The target is an antibiotic biosynthesis monooxygenase from an Actinomycetes bacterium: MFALVVRFELRPEAVDDFDSLTSRTLAGIRADEGGTLLYVAARIADAPCSRVFMEIYSDRDAFDTHEQSSHTRRFLAERETMIESYRVEFLEPIDGKFPTW

The starting binder is a nanobody (VHH): QVQLQESGGGLVQAGGSLRLSCAASGTIYSTDSTGWYRQAPGKEREFVATILYDGTTAYADSVKGRFTISRDNAKNTVYLQMNSLKPEDTAVYYCAVWKFEEGGKRYWGQGTQVTVSS

The two are predicted to dock like this:
């Protein structure tokens, strides 16, 4: 598995736009990405202008497929108008229970 | 490590054009993005434009239709063509690279001054 966590710091005026862009990106992920095992966008309770994405792919090739998709290319370009910064932690899963939703 | 060198700034009259260059020393990977930012005196640094490795772009609303970002992967260089310049575009322009595989670390150039006179 190939896994990462991304924390975004958003411009306050762009929070709603970022959530909308995320929702449209997730629509593409659901429709086209069989190798994307988990993709969750989350709020942080005490940080209204921050978001965390939790991402797990079957392998590096599945991640590369996600990165090359049109919905992801749009997200990667357009988010630059909305974010102040981001941080990525690359993860090696050691155990887990996956959701069924 | 990446080092970035901007060039092409200067003084220009309103309505004029300038082309900025950002030459990178070091490897830019397909997962990285390169962008232009600007900082006017007394203001926060703000986003101008970005270009992904595959040529996908996005722009701040204030520059759409006037500025064009492009890249030459063979020269490891990104350009900003600035047309229809306005006094409000006066700022120090910075090139930056977001290094995805370094956890999203952003490297900055030293900046180049653009001054637009009325």
């Amino acid at each position: 598995m190939f896994a990462l966590v991304v924390r975004f710091e958003l411009r306050p005026e762009a929070v709603d736009d970022f959530d909308s862009l995320t929702s449209r990106t997730l629509a593409g992920i659901r429709a086209d990405e069989g190798g994307t095992l988990l993709y969750v966008a989350a709020r942080i309770a005490d940080a209204p202008c921050s978001r965390v994405f939790m991402e797990i792919y079957s392998d590096r090739d599945a991640f590369d497929t996600h990165e090359q998709s049109s919905h992801t290319r749009r997200f990667l370009a357009e988010r630059e108008t909305m974010i102040e910064s981001y941080r990525v932690e690359f993860l090696e899963p050691i155990d887990g229970k996956f959701p069924t939703w | 490590q990446v080092q970035l060198q901007e060039s092409g700034g200067g003084l220009v009259q309103a309505g004029g054009s300038l082309r900025l260059s950002c030459a990178a020393s070091g490897t830019i990977y397909s997962t990285d993005s390169t962008g232009w930012y600007r900082q006017a005196p007394g203001k926060e640094r703000e986003f101008v434009a970005t270009i992904l490795y595959d040529g996908t772009t996005a722009y701040a609303d204030s520059v759409k239709g006037r500025f064009t970002i492009s890249r030459d992967n063979a020269k490891n260089t990104v350009y900003l063509q600035m047309n229809s310049l306005k006094p409000e575009d006066t700022a120090v322009y910075y090139c930056a690279v977001w290094k995805f595989e370094e956890g999203g670390k952003r490297y900055w150039g030293q900046g180049t001054q653009v001054t637009v006179s009325s």

Residues are numbered sequentially along each chain, not by an antibody scheme. The site spans a helical surface, including target Arg60, Phe63, Glu67, Arg73, Ala77 and Glu80, and neighboring strands that carry Leu4 and the stretch from Glu84 to Phe90. The nanobody's CDR2 lies against target Arg73, Leu76 and Ala77, its framework Tyr37 and Phe47 meet target Glu80, and CDR3 reaches across to the strands.

All structures and binding outcomes here are computed, and none has been measured. Each variant changes the nanobody and is compared with the working design, the best one up to that point.

## Variant 1: positions 57 and 103

Changing Thr57 to Ser in CDR2 and Gly103 to Asp in CDR3 reduces predicted binding. Position 57 only grazes target Ala77 with either side chain. Gly103 makes a backbone-to-backbone hydrogen bond with target Val88, whereas Asp merely brushes that strand. Losing the bond is the likelier cause, though the changes are not tested separately. The starting design stays.

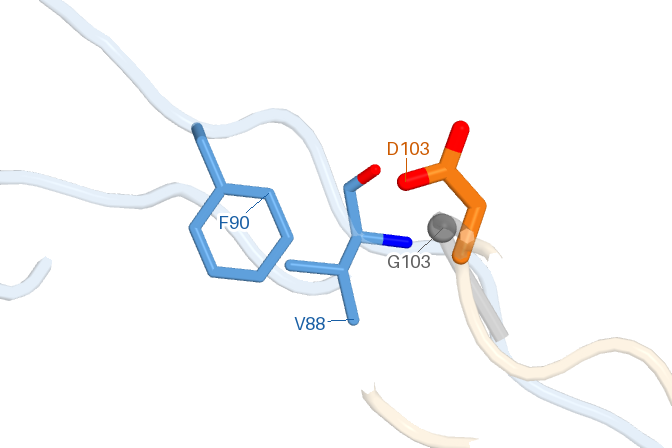
Gly103 to Asp near target Val88 and Phe90, with the old residue in gray, the new in orange and the target in blue. In every panel, a dashed line is a polar contact in that particular model; only those that persist from model to model count as bonds in the text.

## Variant 2: positions 31 and 101

With Thr31 to Asn in CDR1 and Glu101 to Tyr in CDR3, the modelled interface improves. Thr31 hardly reaches target Glu67, but Asn hydrogen-bonds to it. Tyr101 trades the glutamate's salt bridge with target Arg60 for a hydrogen bond, and lays its ring against Arg60 and Phe90. Nearby, binder Ser33 gains a hydrogen bond to target Glu80, and binder Phe100 picks up target Tyr86. Either change could be responsible, and both enter the working design.

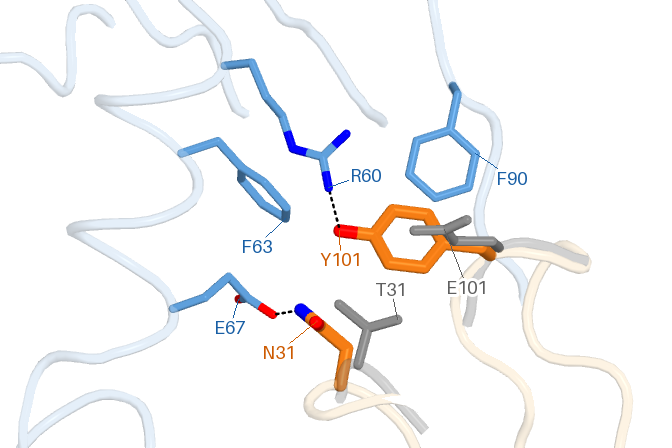
Glu101 to Tyr and Thr31 to Asn, with target Arg60, Phe63, Glu67 and Phe90.

## Variant 3: positions 50 and 53

Thr50 to Arg and Tyr53 to Glu, both in CDR2, are together predicted to destabilize the complex severely. Thr50 normally rests against target Ala77 and Glu80, while Tyr53 just skims target Arg73. The variant cannot be placed reliably, so its contacts are unknown. Arginine might seem a natural partner for Glu80, but it may be too long for this space. The pair is dropped.

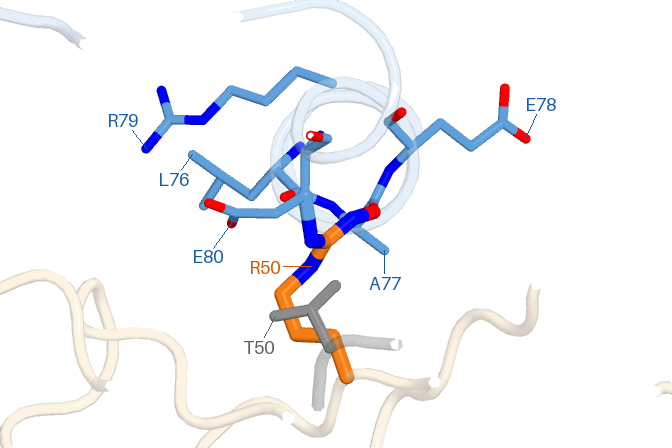
Thr50 to Arg beside target Leu76 through Glu80.

## Variant 4: position 50

For Thr50 to His alone, the predicted effect is strongly negative. Histidine keeps the contacts with target Ala77 and Glu80 and even hydrogen-bonds to the Ala77 backbone. Its neighbors pay, however: binder Ser33 loses its bond to Glu80, Leu52 comes off Ala77, and Phe100 leaves target Tyr86. The larger ring probably wedges the surfaces apart, so Thr50 stays.

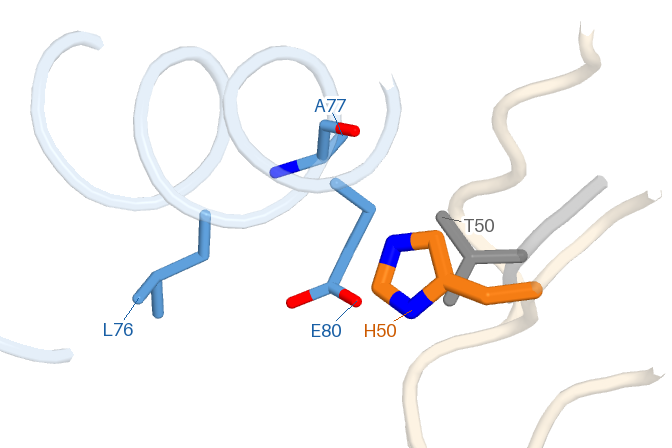
Thr50 to His with target Leu76, Ala77 and Glu80.

## Variant 5: positions 50 and 54

Predicted binding falls sharply with Thr50 to Tyr and Asp54 to Tyr, and no dependable binding mode emerges. The first change again puts bulk against target Ala77 and Glu80. The second removes the charge behind a CDR2 salt bridge with target Arg73. Either could be enough, and neither is kept.

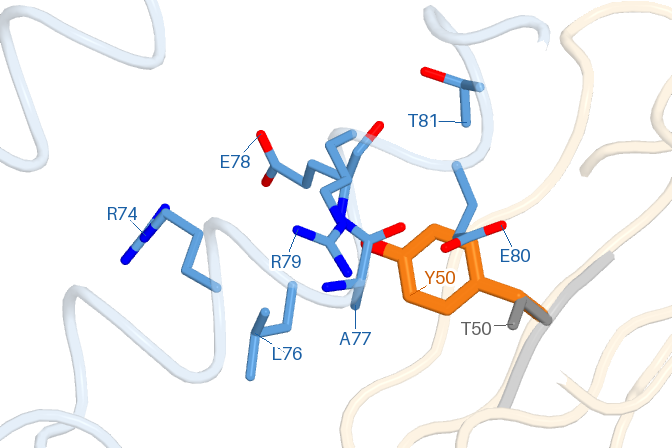
Thr50 to Tyr, laid onto the earlier design's pose, with target Arg74 and Leu76 through Thr81.

## Variant 6: position 100

Phe100 to Tyr in CDR3 is predicted to be very harmful. Phenylalanine sits among target Leu4, Phe63, Tyr86, Val88 and Phe90, a hydrophobic pocket between helix and strands. Tyrosine keeps the aromatic partners but loses Leu4 and Val88. Its hydroxyl is presumably hard to accommodate among nonpolar side chains, so the ring seats less well. Phe100 is retained.

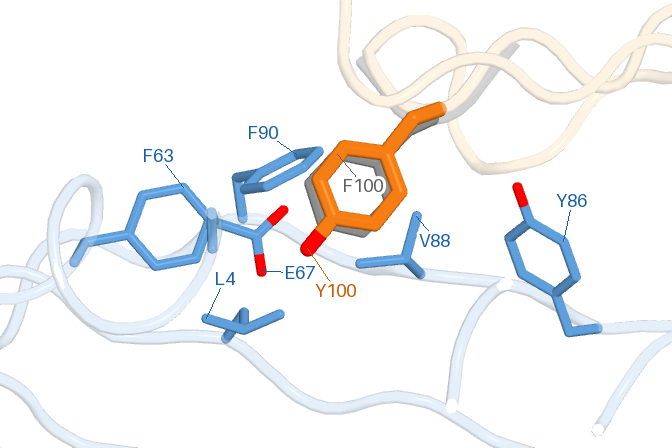
Phe100 to Tyr among target Leu4, Phe63, Glu67, Tyr86, Val88 and Phe90.

## Variant 7: position 98

Changing Trp98 to Arg in CDR3 is predicted to stabilize the complex. Tryptophan hydrogen-bonds to target Glu80 and lies along Glu84, Ser85 and Tyr86. Arginine instead forms a salt bridge with Glu80 and fits against that residue, Ile83 and Tyr86, while binder Ser33 settles closer to Glu80. The flat, charged guanidinium group seems to suit a spot that offers both a carboxylate and surface to lie against. Arg98 joins the working design.

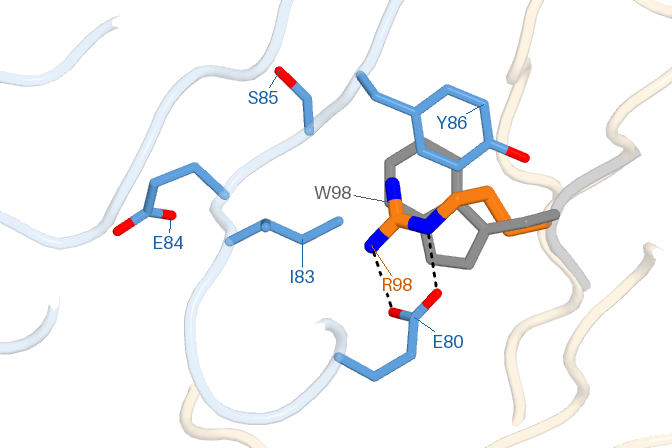
Trp98 to Arg with target Glu80 and Ile83 through Tyr86.

## Variant 8: position 33

The modelled interface deteriorates badly when Ser33 changes to Trp in CDR1. The indole touches target Ala77 and Glu80 but gives up serine's hydrogen bond to Glu80. Binder Asp54 and Thr56 gain contact with target Arg73, yet Phe47 and Thr50 come away from Glu80, and Gly103 loses its backbone bond to target Val88. Such scattered changes suggest that the bulk shifts the whole nanobody. Ser33 stays.

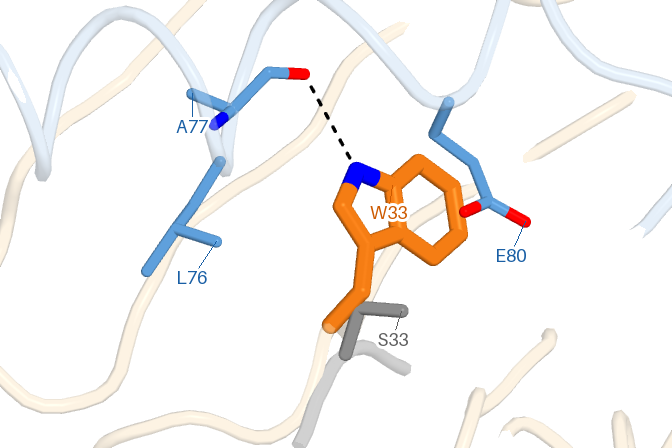
Ser33 to Trp beside target Leu76, Ala77 and Glu80.

## Variant 9: positions 54 and 100

Asp54 to Trp with Phe100 to Trp greatly reduces predicted binding, leaving the nanobody's placement uncertain. Position 54 can no longer form a salt bridge with target Arg73, and the indole at 100 may be too large for the pocket around target Leu4 and Val88. The blame cannot be divided, and both are discarded.

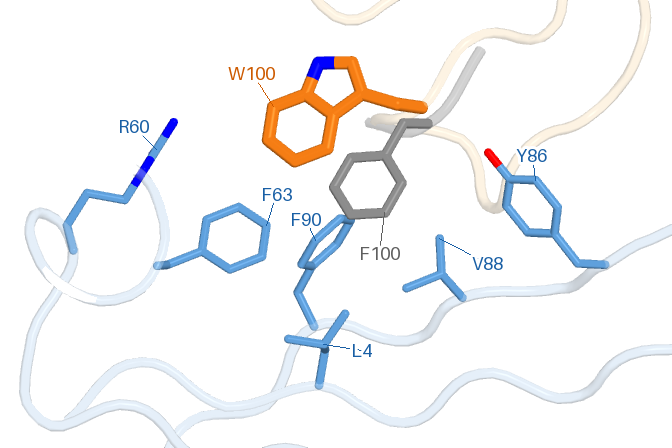
Phe100 to Trp, laid onto the earlier design's pose, with target Leu4, Arg60, Phe63, Tyr86, Val88 and Phe90.

## Variant 10: positions 99 and 103

Two CDR3 changes, Lys99 to Tyr and Gly103 to Ala, have a large negative predicted effect, with no trustworthy model of the complex. Lys99 has only glancing contact with target Tyr86, while Gly103 bonds to the Val88 backbone. As with aspartate earlier, even a methyl group may hinder that close approach, although Tyr99 could also disturb the loop. Neither is carried forward.

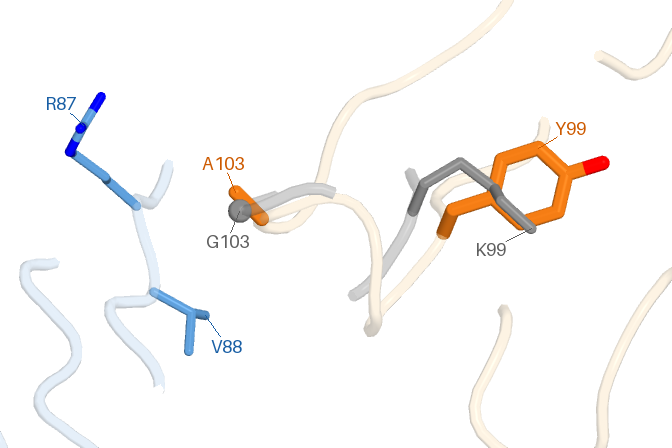
Gly103 to Ala and Lys99 to Tyr, with target Arg87 and Val88.

## Variant 11: positions 31 and 99

Reverting Asn31 to Thr while changing Lys99 to Arg is predicted to do substantial harm. Neither new residue holds a lasting contact with the target, and the hydrogen bond to target Glu67 disappears. Binder Ser30 also loses a backbone hydrogen bond to target Arg73, and Ser33 lets go of target Glu80. Asn31 may help position all of CDR1, but Arg99 could share the blame. The working design stands.

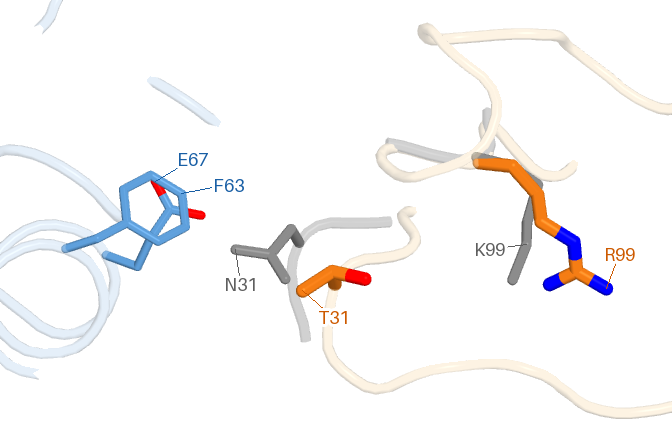
Asn31 to Thr and Lys99 to Arg, with target Phe63 and Glu67.

## Variant 12: position 98

With Arg98 to Lys, predicted binding is much reduced. Lysine preserves the salt bridge to target Glu80 and the contact with Tyr86, but not the close fit against Glu80 and Ile83. Binder Ser30 and Ser33 again lose their hold on target Arg73 and Glu80. Charge alone is apparently insufficient, and arginine's broader head group probably matters too. Arg98 remains.

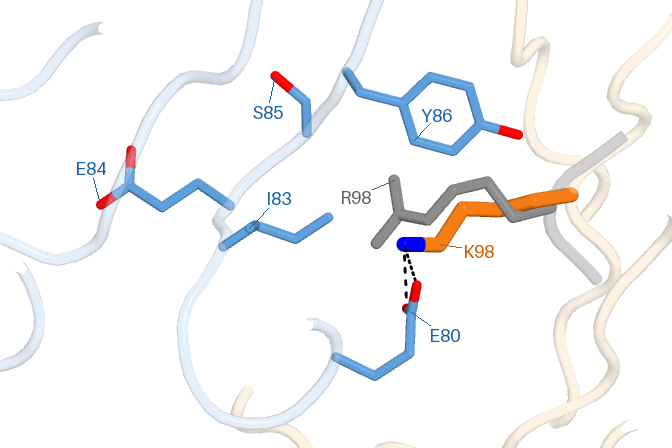
Arg98 to Lys with target Glu80 and Ile83 through Tyr86.

## Variant 13: positions 56 and 58

Thr56 to Gln and Ala58 to Glu in CDR2 are predicted to be strongly destabilizing, and the model finds no convincing arrangement. Thr56 is marginal to target Arg73 and Ala77, but Ala58 sits directly against Ala77 and Glu78. A glutamate there would plausibly crowd the helix and repel Glu78, though its effect is not isolated. Both are set aside.

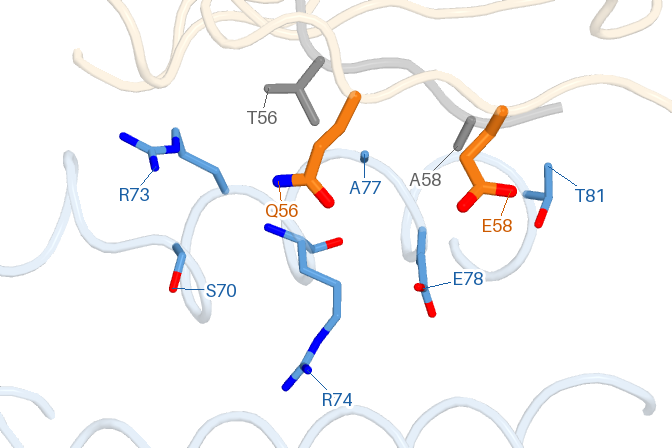
Ala58 to Glu and Thr56 to Gln, with target Ser70, Arg73, Arg74, Ala77, Glu78 and Thr81.

## Variant 14: positions 53 and 57

Predicted binding is improved by Tyr53 to Glu together with Thr57 to Tyr. Glu53 comes faintly into contact with target Arg73, where the tyrosine has no persistent partner, and Tyr57 grazes target Ala77 just as threonine does. Binder Thr56 now leans on Arg73. These small shifts do not clearly explain the gain, although extra negative charge near Arg73 may help. Both changes are kept, and the tolerance of Glu53 here points to Arg50 as the trouble in variant 3.

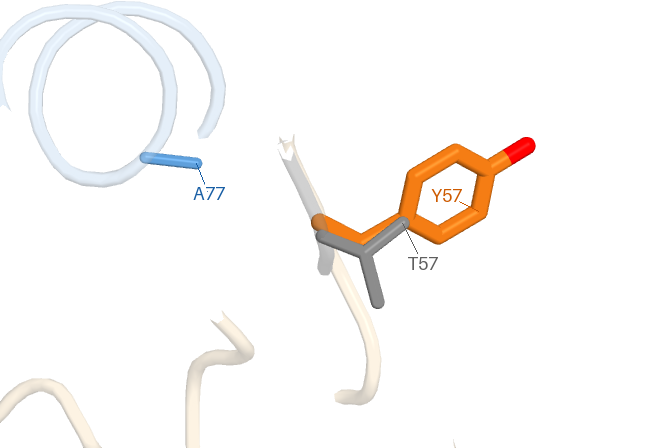
Thr57 to Tyr beside target Ala77.

## Variant 15: positions 33 and 98

Combining Ser33 to Lys with Arg98 to Tyr makes the modelled interface far worse, and its geometry can no longer be trusted. Both original residues engage target Glu80, serine by a hydrogen bond and arginine by a salt bridge. Lysine could in principle supply the lost charge, but it may be too large for position 33. The pair is not adopted.

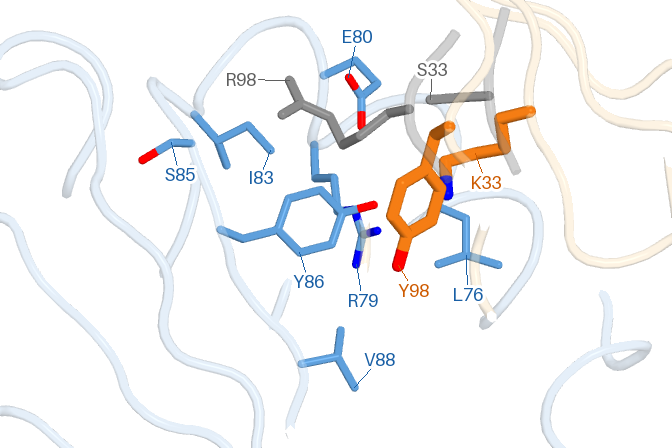
Arg98 to Tyr and Ser33 to Lys, with target Leu76, Arg79, Glu80, Ile83, Ser85, Tyr86 and Val88.

## Variant 16: positions 52 and 58

The predicted effect of Leu52 to Ile and Ala58 to Ile is heavily negative, with no well-defined complex. Leu52 nestles against target Arg73, Leu76 and Ala77, and Ala58 against Ala77 and Glu78. Isoleucine branches close to the backbone, so it may fit poorly at 52 or overfill 58 despite being hydrophobic. Leucine and alanine stay.

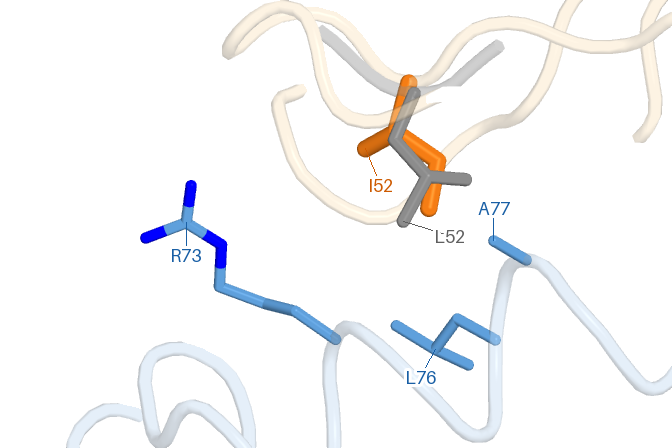
Leu52 to Ile with target Arg73, Leu76 and Ala77.

## Variant 17: positions 100 and 104

Phe100 to Val and Gly104 to Arg are predicted to destabilize the complex markedly, and the nanobody finds no clear seat. Valine is probably too short to fill the pocket lined by target Leu4, Phe63 and Val88. Gly104 only skirts target Tyr86 and Val88, but a long side chain there could disrupt the neighboring backbone bond. Neither change is retained.

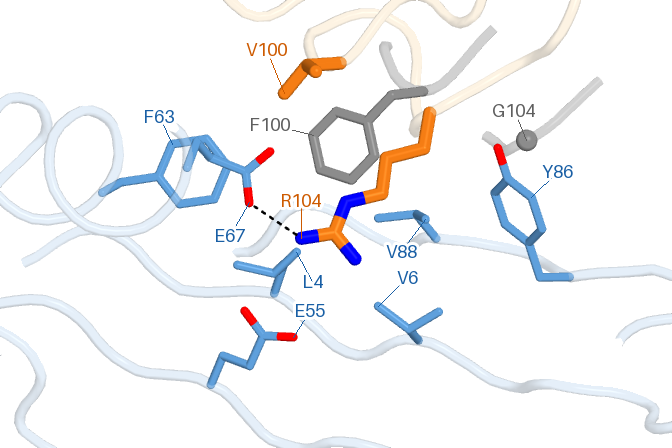
Phe100 to Val and Gly104 to Arg, with target Leu4, Val6, Glu55, Phe63, Glu67, Tyr86 and Val88.

## The final design

The best design is variant 14, which carries Thr31 to Asn, Tyr53 to Glu, Thr57 to Tyr, Trp98 to Arg and Glu101 to Tyr. Its predicted binding is far better than the starting design's, and its interface is modelled with confidence.

Its sequence is: QVQLQESGGGLVQAGGSLRLSCAASGTIYSNDSTGWYRQAPGKEREFVATILEDGTYAYADSVKGRFTISRDNAKNTVYLQMNSLKPEDTAVYYCAVRKFYEGGKRYWGQGTQVTVSS

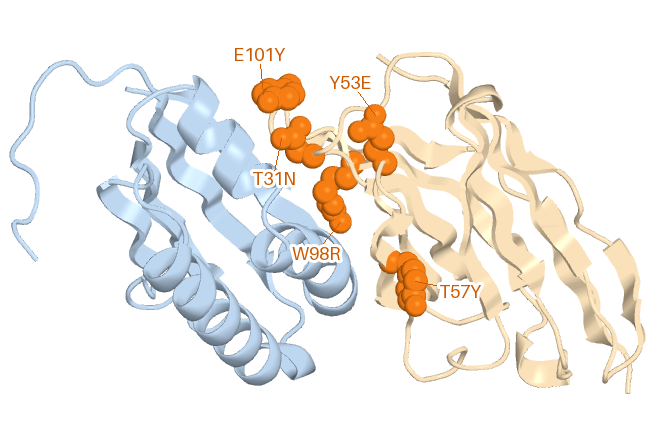
The final complex, with the target in pale blue, the binder in pale orange and side chains that differ from the start as orange spheres.

## What this target wants

The predictions favor phenylalanine at binder position 100, filling the pocket of target Leu4, Phe63, Tyr86, Val88 and Phe90. Around target Glu80 they favor arginine at 98, which combines charge with close packing, and a small hydrogen-bonding serine at 33. Against the helix at target Ala77, they favor compact Thr50 and Ala58 alongside Leu52.

With less direct evidence, they support binder Gly103 for backbone pairing with target Val88, Asp54 opposite target Arg73, Asn31 for target Glu67, and Tyr101 against target Arg60 and Phe90. Glu53 and Tyr57 are favored as a pair, for unclear reasons.

They argue against added bulk at 33, 50 and 58, a hydroxyl or a different size at 100, lysine at 98, and any side chain at 103. In these models, a new local contact is seldom worth displacing the ones around it.